Client: One tryptophan stands out in the target's site, set among leucines, alanines and many arginines. The target is the regulatory protein RecX from Burkholderiales, and the binder is a 73-residue minibinder.
Target sequence: MAGLPPTAGAPTAADALPDDRLRRLKARALSLLARREHSPEEMRQKLRASLRRGSRPELQDAEETAAAQALIEPLIAWLEGLDLLNARRFVEGRIQARSGRHGSPRIRQELARHGLAPDEDQAALLRAADRGHAQALWLRRYGEVSSDPGERARQMRFLAGRGFPPEVVRAVVNGRGDSDND
Starting binder, our first template: MTEEEKELIDARDDYVWAKSFHGPMADYLVSAKKKFRKSGSEKDLEEFEEVKQYFKMAKKRLKKAKKALNKVL

Predicted structure:
Amino acid sequence: MAGLPPTAGAPTAADALPDDRLRRLKARALSLLARREHSPEEMRQKLRASLRRGSRPELQDAEETAAAQALIEPLIAWLEGLDLLNARRFVEGRIQARSGRHGSPRIRQELARHGLAPDEDQAALLRAADRGHAQALWLRRYGEVSSDPGERARQMRFLAGRGFPPEVVRAVVNGRGDSDND
Amino acid sequence: MTEEEKELIDARDDYVWAKSFHGPMADYLVSAKKKFRKSGSEKDLEEFEEVKQYFKMAKKRLKKAKKALNKVL
């Protein structure tokens, strides 16, 4: 029967024509971006993972794998050219989303997972804002300095869990860090 | 920052992203249509149909984001 339907089995690597690889990677990238903004490194990682999950190991060879992987950087550049990926915009957005809720060390750590960092001015502003943001969170949640060591430890764990620097956490919980010259 | 201020910022940022995605997808749709009309190939038709779906998603995303922003303004 010449008209039999295609098999139900998973497609082989041979079913993925070379000219179709770029098209599928583009489709994956655009599907991800339709949901939310991504950093360029986040996109690289997801596209690499997509190639690994789509492989048929028994049919995949090193040359075909290298050819598919070689498409990722041109695709990243294409997306950057369309302004669909923009590392600086991603950094600014992450800082704005996290500022006021997390300390600067945690924000920098999150950006580092994307291979990114605040610029010198942004980093200085984040550090300068740590004390005020930690103070505001502390005031909303607790509102008063405690003489009980157990309660102070709890308050320190809360602020430390938000990623504020240890010296900021101590100053806020003890109630006098800015004027702690006495 | 208040919960209301966070909601406004989140909705505005979502709308800004939805717009940033919509523009390039509209341009891609025009380009894919032109390519298919010039070549007539099944490959270019498939790409054109896929881009139509991504543009439809971009339009829907933008409309949803604008509606959500208007609710918190």
């Amino acid at each position: 029967m010449a008209g039999l339907p295609p098999t139900a089995g998973a497609p082989t690597a041979a079913d993925a024509l070379p000219d179709d690889r770029l098209r599928r990677l583009k489709a994956r990238a655009l599907s991800l971006l339709a949901r939310r903004e991504h950093s360029p490194e986040e996109m690289r990682q997801k596209l690499r993972a997509s190639l690994r999950r789509g492989s048929r190991p028994e049919l995949q060879d090193a040359e075909e794998t290298a050819a598919a992987q070689a498409l990722i950087e041109p695709l990243i550049a294409w997306l950057e050219g369309l302004d669909l990926l923009n590392a600086r915009r991603f950094v600014e957005g992450r800082i704005q989303a996290r500022s006021g809720r997390h300390g600067s060390p945690r924000i920098r750590q999150e950006l580092a997972r994307h291979g990114l960092a605040p610029d010198e001015d942004q980093a200085a502003l984040l550090r300068a804002a740590d004390r005020g943001h930690a103070q505001a969170l502390w005031l909303r949640r607790y509102g008063e300095v405690s003489s009980d060591p157990g309660e102070r430890a709890r308050q320190m764990r809360f602020l430390a869990g938000r990623g504020f620097p240890p010296e900021v956490v101590r100053a806020v919980v003890n109630g006098r860090g800015d004027s702690d010259n006495d | 920052m208040t919960e209301e201020e966070k909601e406004l910022i989140d909705a505005r940022d979502d709308y800004v992203w939805a717009k940033s995605f919509h523009g390039p997808m509209a341009d891609y749709l025009v380009s894919a249509k032109k390519k298919f009309r010039k070549s007539g190939s099944e490959k270019d038709l498939e790409e054109f149909e896929e881009v139509k779906q991504y543009f439809k998603m971009a339009k829907k995303r933008l409309k949803k984001a604008k509606k959500a922003l208007n609710k918190v303004l």
What holds the two together?

Consultant: Everything here, complexes and binding outcomes alike, is computed, not measured. In the model, the binder's Tyr28 packs on that tryptophan, Trp78, and on the target's Leu30. Beside it on the binder's first helix, Trp17, Phe21, Pro24 and Met25 cover a greasy patch that includes the target's Leu33 and Leu84. The second helix brings Tyr54 to Ala27 and Leu30, and charged residues to Asp19 and Arg23.

Client: Take F21L/E46K/Y54A first. What do the old residues touch, and what happens?

Consultant: Binder Phe21 packs on the target's Leu33, Ala34 and Leu84, and Tyr54 on Ala27 and Leu30. Glu46 has no steady partner. This mutant is predicted to weaken binding greatly, so the template stays. Leu21 keeps Phe21's neighbours and Lys46 finds none, but Ala54 reaches only Ser31, and the whole binder shifts. Alanine is probably too small to replace the tyrosine, though the three mutations are not separated.

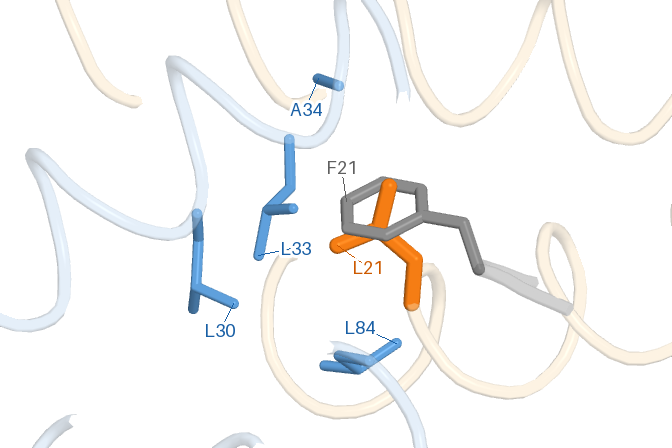
F21L beside the target's Leu30, Leu33, Ala34 and Leu84 (old side chain gray, new one orange, target residues blue). Dashes in these pictures mark polar contacts in a single prediction; the description keeps to bonds found in a majority of the models.

Client: And F21N/E47P, on the same template?

Consultant: Phe21 has the greasy contacts just described, while Glu47, on the second helix, only grazes the target's Lys26. Predicted binding is again much reduced, and the template is kept. The model finds no reliable placement for this mutant, so its new contacts cannot be read. Proline tends to break a helix, which may be enough to explain the loss, but polar Asn21 could contribute.

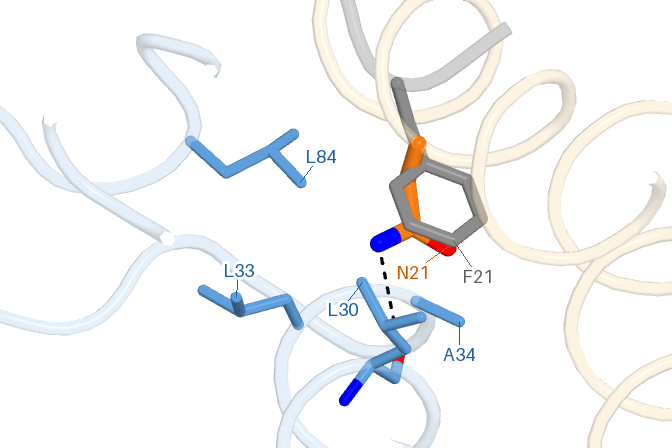
F21N, with the target's Leu30, Leu33, Ala34 and Leu84.

Client: What about I9V/W17M/M25A, all on the first helix?

Consultant: Trp17 is the busiest of the three. Its side chain hydrogen-bonds to the backbone of the target's Leu33 and packs on Leu33, Arg36, Glu37 and Leu84. Met25 packs on Leu30, and Ile9 lightly touches Gln96. The mutant is predicted to weaken binding by a large margin, and we stay with the template. No trustworthy pose emerges. A likely factor is that methionine cannot make tryptophan's hydrogen bond, but the mutations come as a set.

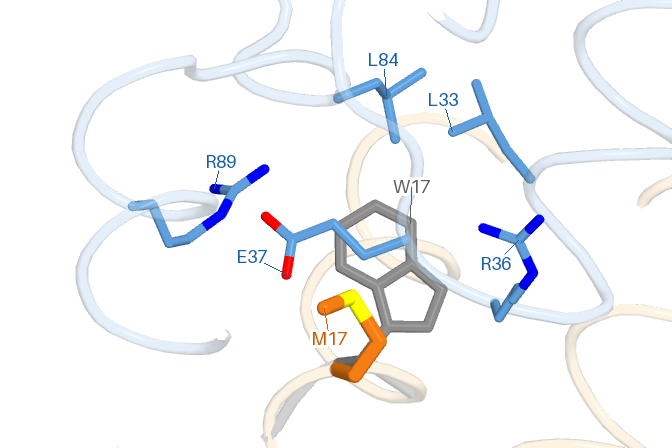
W17M laid onto the earlier design's pose, with the target's Leu33, Arg36, Glu37, Leu84 and Arg89.

Client: M1F/W17L/Y54M puts leucine at 17 instead. How does that do?

Consultant: Met1 merely brushes the target's Ser99 and Arg140; Trp17 and Tyr54 have the contacts already given. A large drop in predicted binding follows, and the template does not change. Once more the binder's position is too uncertain to read contacts from. Leucine is greasy, but it is smaller than tryptophan and cannot hydrogen-bond through its side chain, which may matter here.

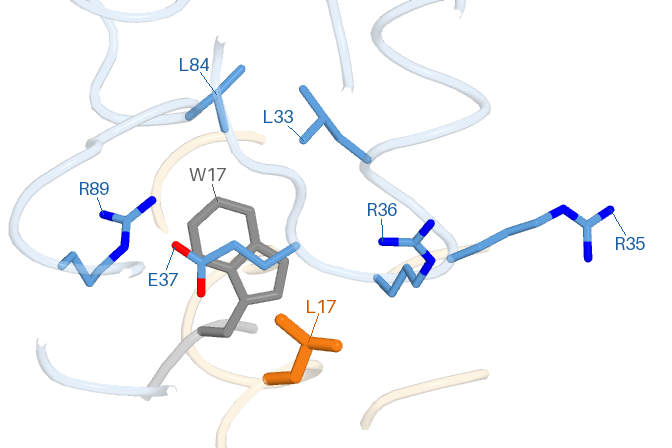
W17L, with the target's Leu33, Arg35, Arg36, Glu37, Leu84 and Arg89.

Client: Now R12Y/E47I/Y54N. Arg12 and Glu47 look peripheral.

Consultant: They are: Arg12 grazes the target's Gln96 and Glu47 grazes Lys26, whereas Tyr54 packs on Ala27 and Leu30. The mutant is nonetheless predicted to bind far more weakly, and the template stands. Tyr12 and Ile47 make no steady contact, Asn54 only skims Leu30, and the binder's Glu50 loses its packing on Arg23. Polar asparagine is probably a poor match for the greasy surface under position 54.

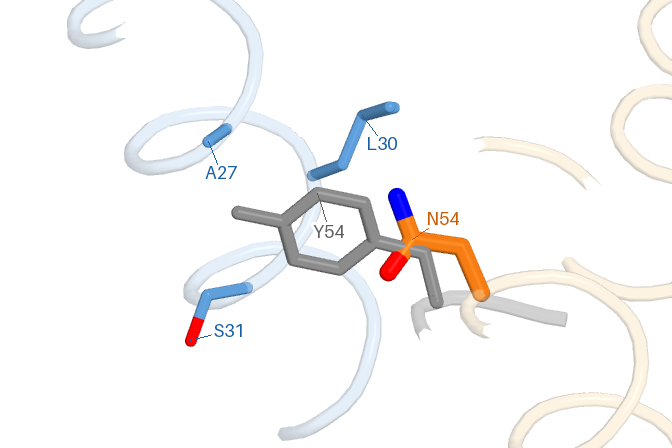
Y54N, with the target's Ala27, Leu30 and Ser31.

Client: D13H/K43N changes one charged residue on each helix. What were they doing?

Consultant: Asp13 has no steady contact; Lys43 forms a salt bridge with the target's Asp19. This mutant is predicted to strengthen binding, and it becomes the template. His13 packs on Gly93. Asn43 packs on Asp19 and Arg23 and hydrogen-bonds to Arg23. Elsewhere, the binder's Thr2 packs on Arg140 and Glu47 forms a salt bridge with Lys26. Removing a positive charge near Arg23 may help, but the two mutations cannot be ranked.

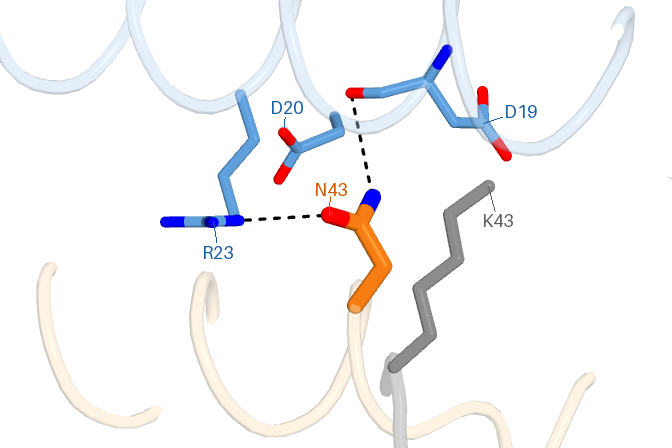
K43N, with the target's Asp19, Asp20 and Arg23.

Client: On that new template, K6L/W17F keeps an aromatic ring at 17. Does that suffice?

Consultant: Lys6 lightly touches the target's Arg101, and Trp17 still has its hydrogen bond to Leu33's backbone. Predicted binding is reduced, so the template remains. Leu6 packs on Arg101 and hydrogen-bonds to it through its own backbone. Phe17 keeps Leu33, Arg36 and Glu37 and adds Arg89, but phenylalanine cannot make the lost hydrogen bond, the likeliest cause. Contacts from the binder's Met1 and Thr2 also disappear.

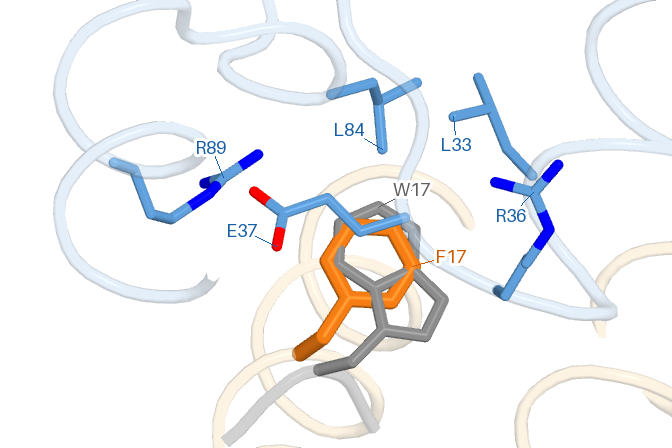
W17F, with the target's Leu33, Arg36, Glu37, Leu84 and Arg89.

Client: H13Q/N43S revisits the two positions that changed in the template. What is at stake?

Consultant: His13's packing on Gly93, and Asn43's contacts with Asp19 and Arg23. Predicted binding is essentially unchanged, and the template is retained. Gln13 hydrogen-bonds to the target's Gln96, while Ser43 only grazes Asp20 and Arg23. One polar contact may make up for another, which suggests that neither histidine nor asparagine is strictly required.

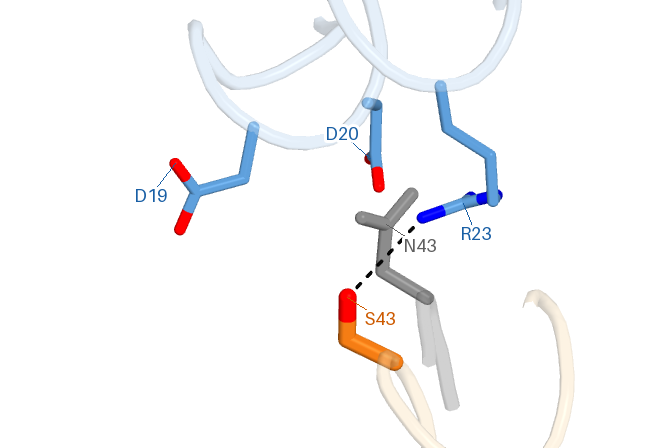
N43S, with the target's Asp19, Asp20 and Arg23.

Client: Next, S20R/N43G/Y54I.

Consultant: Ser20 barely meets the target's Arg89. Asn43 is as before, and Tyr54 now packs on Leu30, Ser31 and Ala34. The mutant is predicted to strengthen binding and takes over as the template. Arg20 forms a salt bridge with Asp83 and packs on Arg89 despite the like charge; Gly43 only grazes Arg23; Ile54 packs on Ala27 and Leu30. The binder's Trp17, Phe21 and Met57 gain contacts with Leu84, Leu30 and Ala34 respectively. A greasy side chain suits the surface at 54, though the gain cannot be assigned to one mutation.

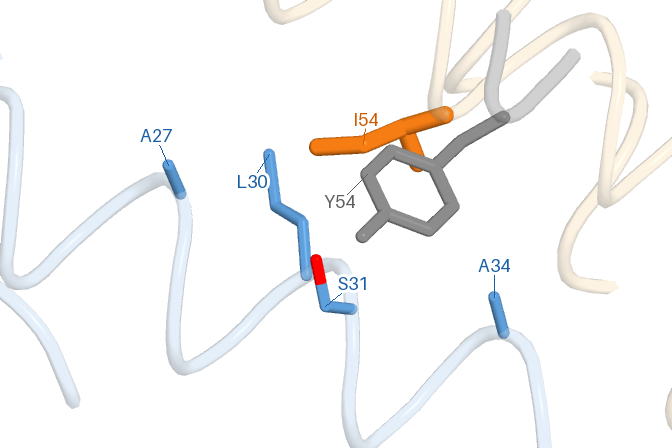
Y54I, with the target's Ala27, Leu30, Ser31 and Ala34.

Client: With that template, how does I9A/W17F fare?

Consultant: Ile9 grazes the target's Gln96 and Ala97; Trp17 has its hydrogen bond and its packing on Leu33, Arg36, Glu37 and Leu84. The mutant is predicted to weaken binding, and the template holds. Ala9 packs on Gln96, and His13 gains a hydrogen bond to Glu37. Phe17, however, loses both Leu84 and the hydrogen bond, which again is the probable reason.

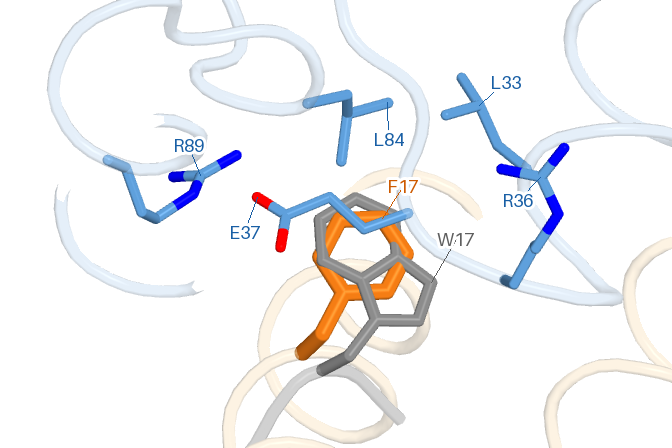
W17F, with the target's Leu33, Arg36, Glu37, Leu84 and Arg89.

Client: K6Y/F21A/E46Q trims Phe21 to almost nothing. What is being given up?

Consultant: Phe21 packs on the target's Leu30, Leu33, Ala34 and Leu84. Lys6 packs on Arg101, and Glu46 has a salt bridge with Arg23. Yet there is no real change in predicted binding, and the template is kept. Ala21 only grazes Leu84. Tyr6 packs on Arg101 and its side chain hydrogen-bonds to Gly100's backbone; Gln46 hydrogen-bonds to Arg23. The binder's Met25 gains Leu33 and Ala34, greasy packing that may offset the missing ring.

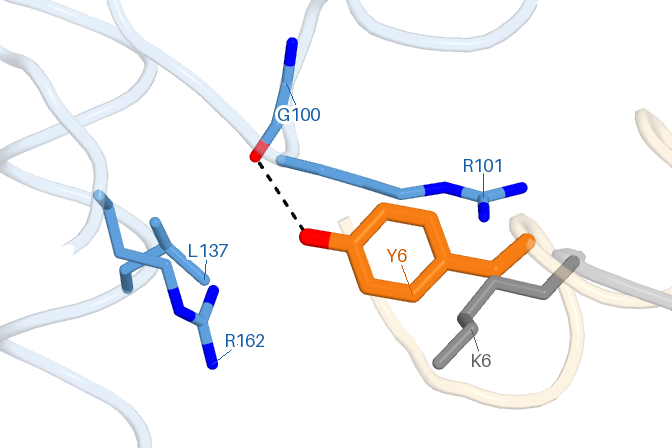
K6Y, with the target's Gly100, Arg101, Leu137 and Arg162.

Client: And D10S/W17F?

Consultant: Asp10 forms a salt bridge with the target's Arg101, and Trp17 is as described. Predicted binding is reduced; the template stays in place. Ser10 has no steady contact, and Phe17 keeps Leu33, Arg36 and Glu37 but not Leu84 or the hydrogen bond. Uncharged serine cannot pair with Arg101, so that loss may add to the one at 17.

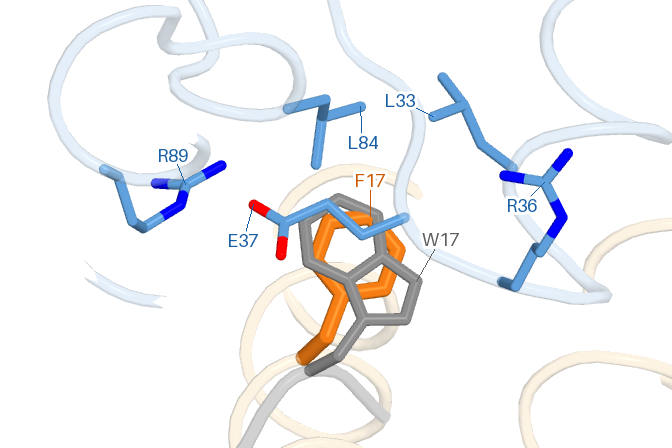
W17F, with the target's Leu33, Arg36, Glu37, Leu84 and Arg89.

Client: K6E/R20F removes two positive charges. Which contacts depend on them?

Consultant: Lys6 packs on the target's Arg101. Arg20 has its salt bridge with Asp83 and its packing on Arg89. The mutant is predicted to bind about as well as the template, which is not replaced. Glu6 still packs on Arg101, with a hydrogen bond from its backbone, and Phe20 packs on Asp83 and Arg89. Losing the salt bridge may be balanced by losing the like charge near Arg89.

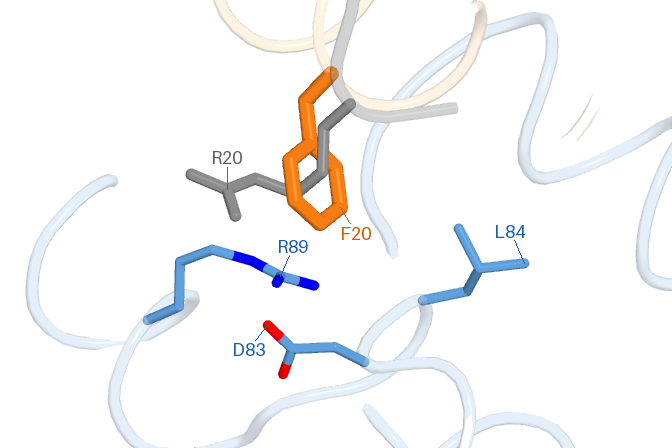
R20F, with the target's Asp83, Leu84 and Arg89.

Client: I9V/F21A/P24K returns to alanine at 21.

Consultant: Pro24 packs on the target's Leu84, Ile9 makes light contacts, and Phe21 covers its greasy patch. Predicted binding is unchanged, and so is the template. Lys24 keeps Leu84 and its side chain hydrogen-bonds to Leu82's backbone. Val9 and Ala21 only graze the target, while Met25 gains Ala34. The new contacts of Lys24 and Met25 may compensate for the smaller residue at 21.

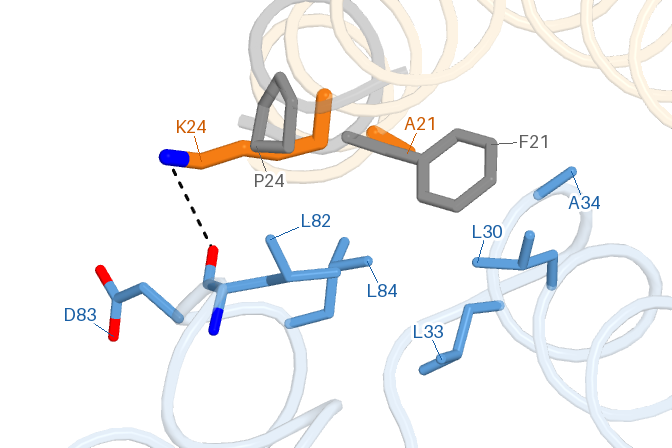
F21A and P24K, with the target's Leu30, Leu33, Ala34, Leu82, Asp83 and Leu84.

Client: D10E/F21R/E50Y keeps the acid at 10 but changes the character of the other two.

Consultant: Asp10 pairs with the target's Arg101, Glu50 with Arg23, and Phe21 packs on the leucines and Ala34. This mutant is predicted to weaken binding, leaving the template as it is. Glu10 only grazes Arg101. Arg21 packs on Ala34 and hydrogen-bonds to its backbone but leaves the leucines, and Tyr50 moves to Ala27. A charged side chain probably suits the leucines poorly, though all three changes may contribute.

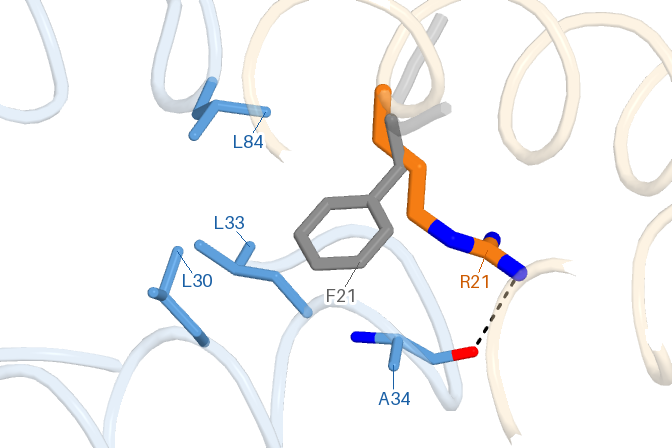
F21R, with the target's Leu30, Leu33, Ala34 and Leu84.

Client: What of P24R/R61Q?

Consultant: Pro24 packs on the target's Leu84; Arg61 packs on Arg35, like charge against like. Predicted binding holds level, and the template carries on. Arg24 keeps Leu84, forms a salt bridge with Asp83 and hydrogen-bonds to Leu82's backbone. Gln61 only grazes Ala34, and Glu47 loses its salt bridge with Lys26. The contacts do not fully explain why so much new bonding at 24 brings no gain.

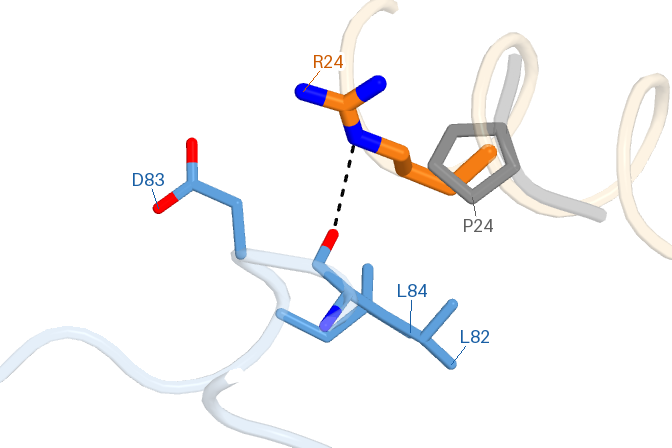
P24R, with the target's Leu82, Asp83 and Leu84.

Client: And T2D/R20W/E47M?

Consultant: Thr2 grazes the target's Arg140, Arg20 pairs with Asp83, and Glu47 with Lys26. Predicted binding is reduced, and the template is kept. Asp2 still grazes Arg140, Trp20 packs on Arg89 alone, and Met47 packs on Arg23 and Lys26. The binder's Trp17, Phe21 and Met57 lose contacts with Leu84, Leu30 and Ala34. That lost greasy packing is a likelier cause than the missing Glu47 salt bridge, which is also absent from mutants that hold level.

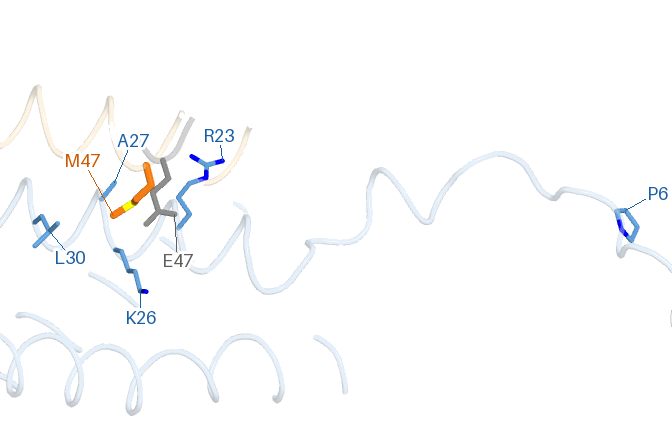
E47M, with the target's Pro6, Arg23, Lys26, Ala27 and Leu30.

Client: Which design comes out on top?

Consultant: The S20R/N43G/Y54I mutant, which also carries D13H. It is predicted to bind better than the starting design.
Best design: MTEEEKELIDARHDYVWAKRFHGPMADYLVSAKKKFRKSGSEGDLEEFEEVKQIFKMAKKRLKKAKKALNKVL

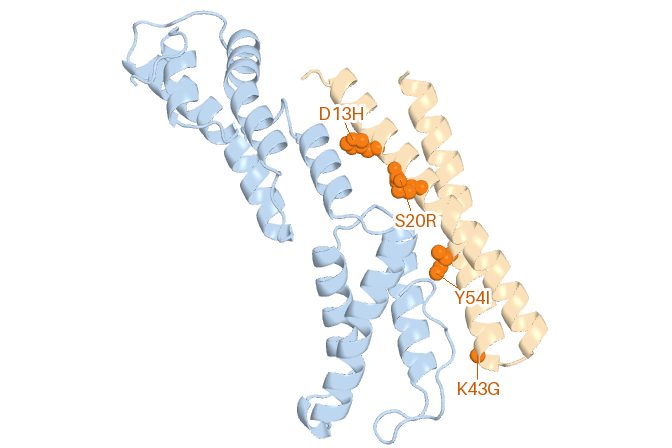
The whole complex, target pale blue and binder pale orange, with side chains that differ from the start as orange spheres.

Client: So what does this target want from a binder?

Consultant: The predictions favor tryptophan at 17, able both to pack by Leu33 and to hydrogen-bond to its backbone. Every mutant with methionine, leucine or phenylalanine there is predicted to be weaker, although none tests the position alone. At 54, over Ala27 and Leu30, they favor isoleucine; alanine, asparagine and methionine appear only in much weaker mutants, again with other changes.

Position 21 is more forgiving than it looks. Alanine is tolerated twice when Met25 can fill in, while arginine, asparagine and leucine occur only in weaker mutants. Position 24 accepts proline, lysine or arginine.

For charge, an acid suits the arginines: Asp10 facing Arg101, and Glu46 and Glu50 facing Arg23. Glutamine at 46 is tolerated, and the evidence at 10 and 50 comes only from combined mutations. Arginine at 20 can pair with Asp83, but phenylalanine does about as well there. Positions 6, 13 and 43 accept several side chains, so they are reasonable places to vary.

What to avoid is proline within the second helix, and shrinking or swapping Trp17. Tyr28, on the target's Trp78, is never varied, so keeping it is the cautious choice, not a tested one.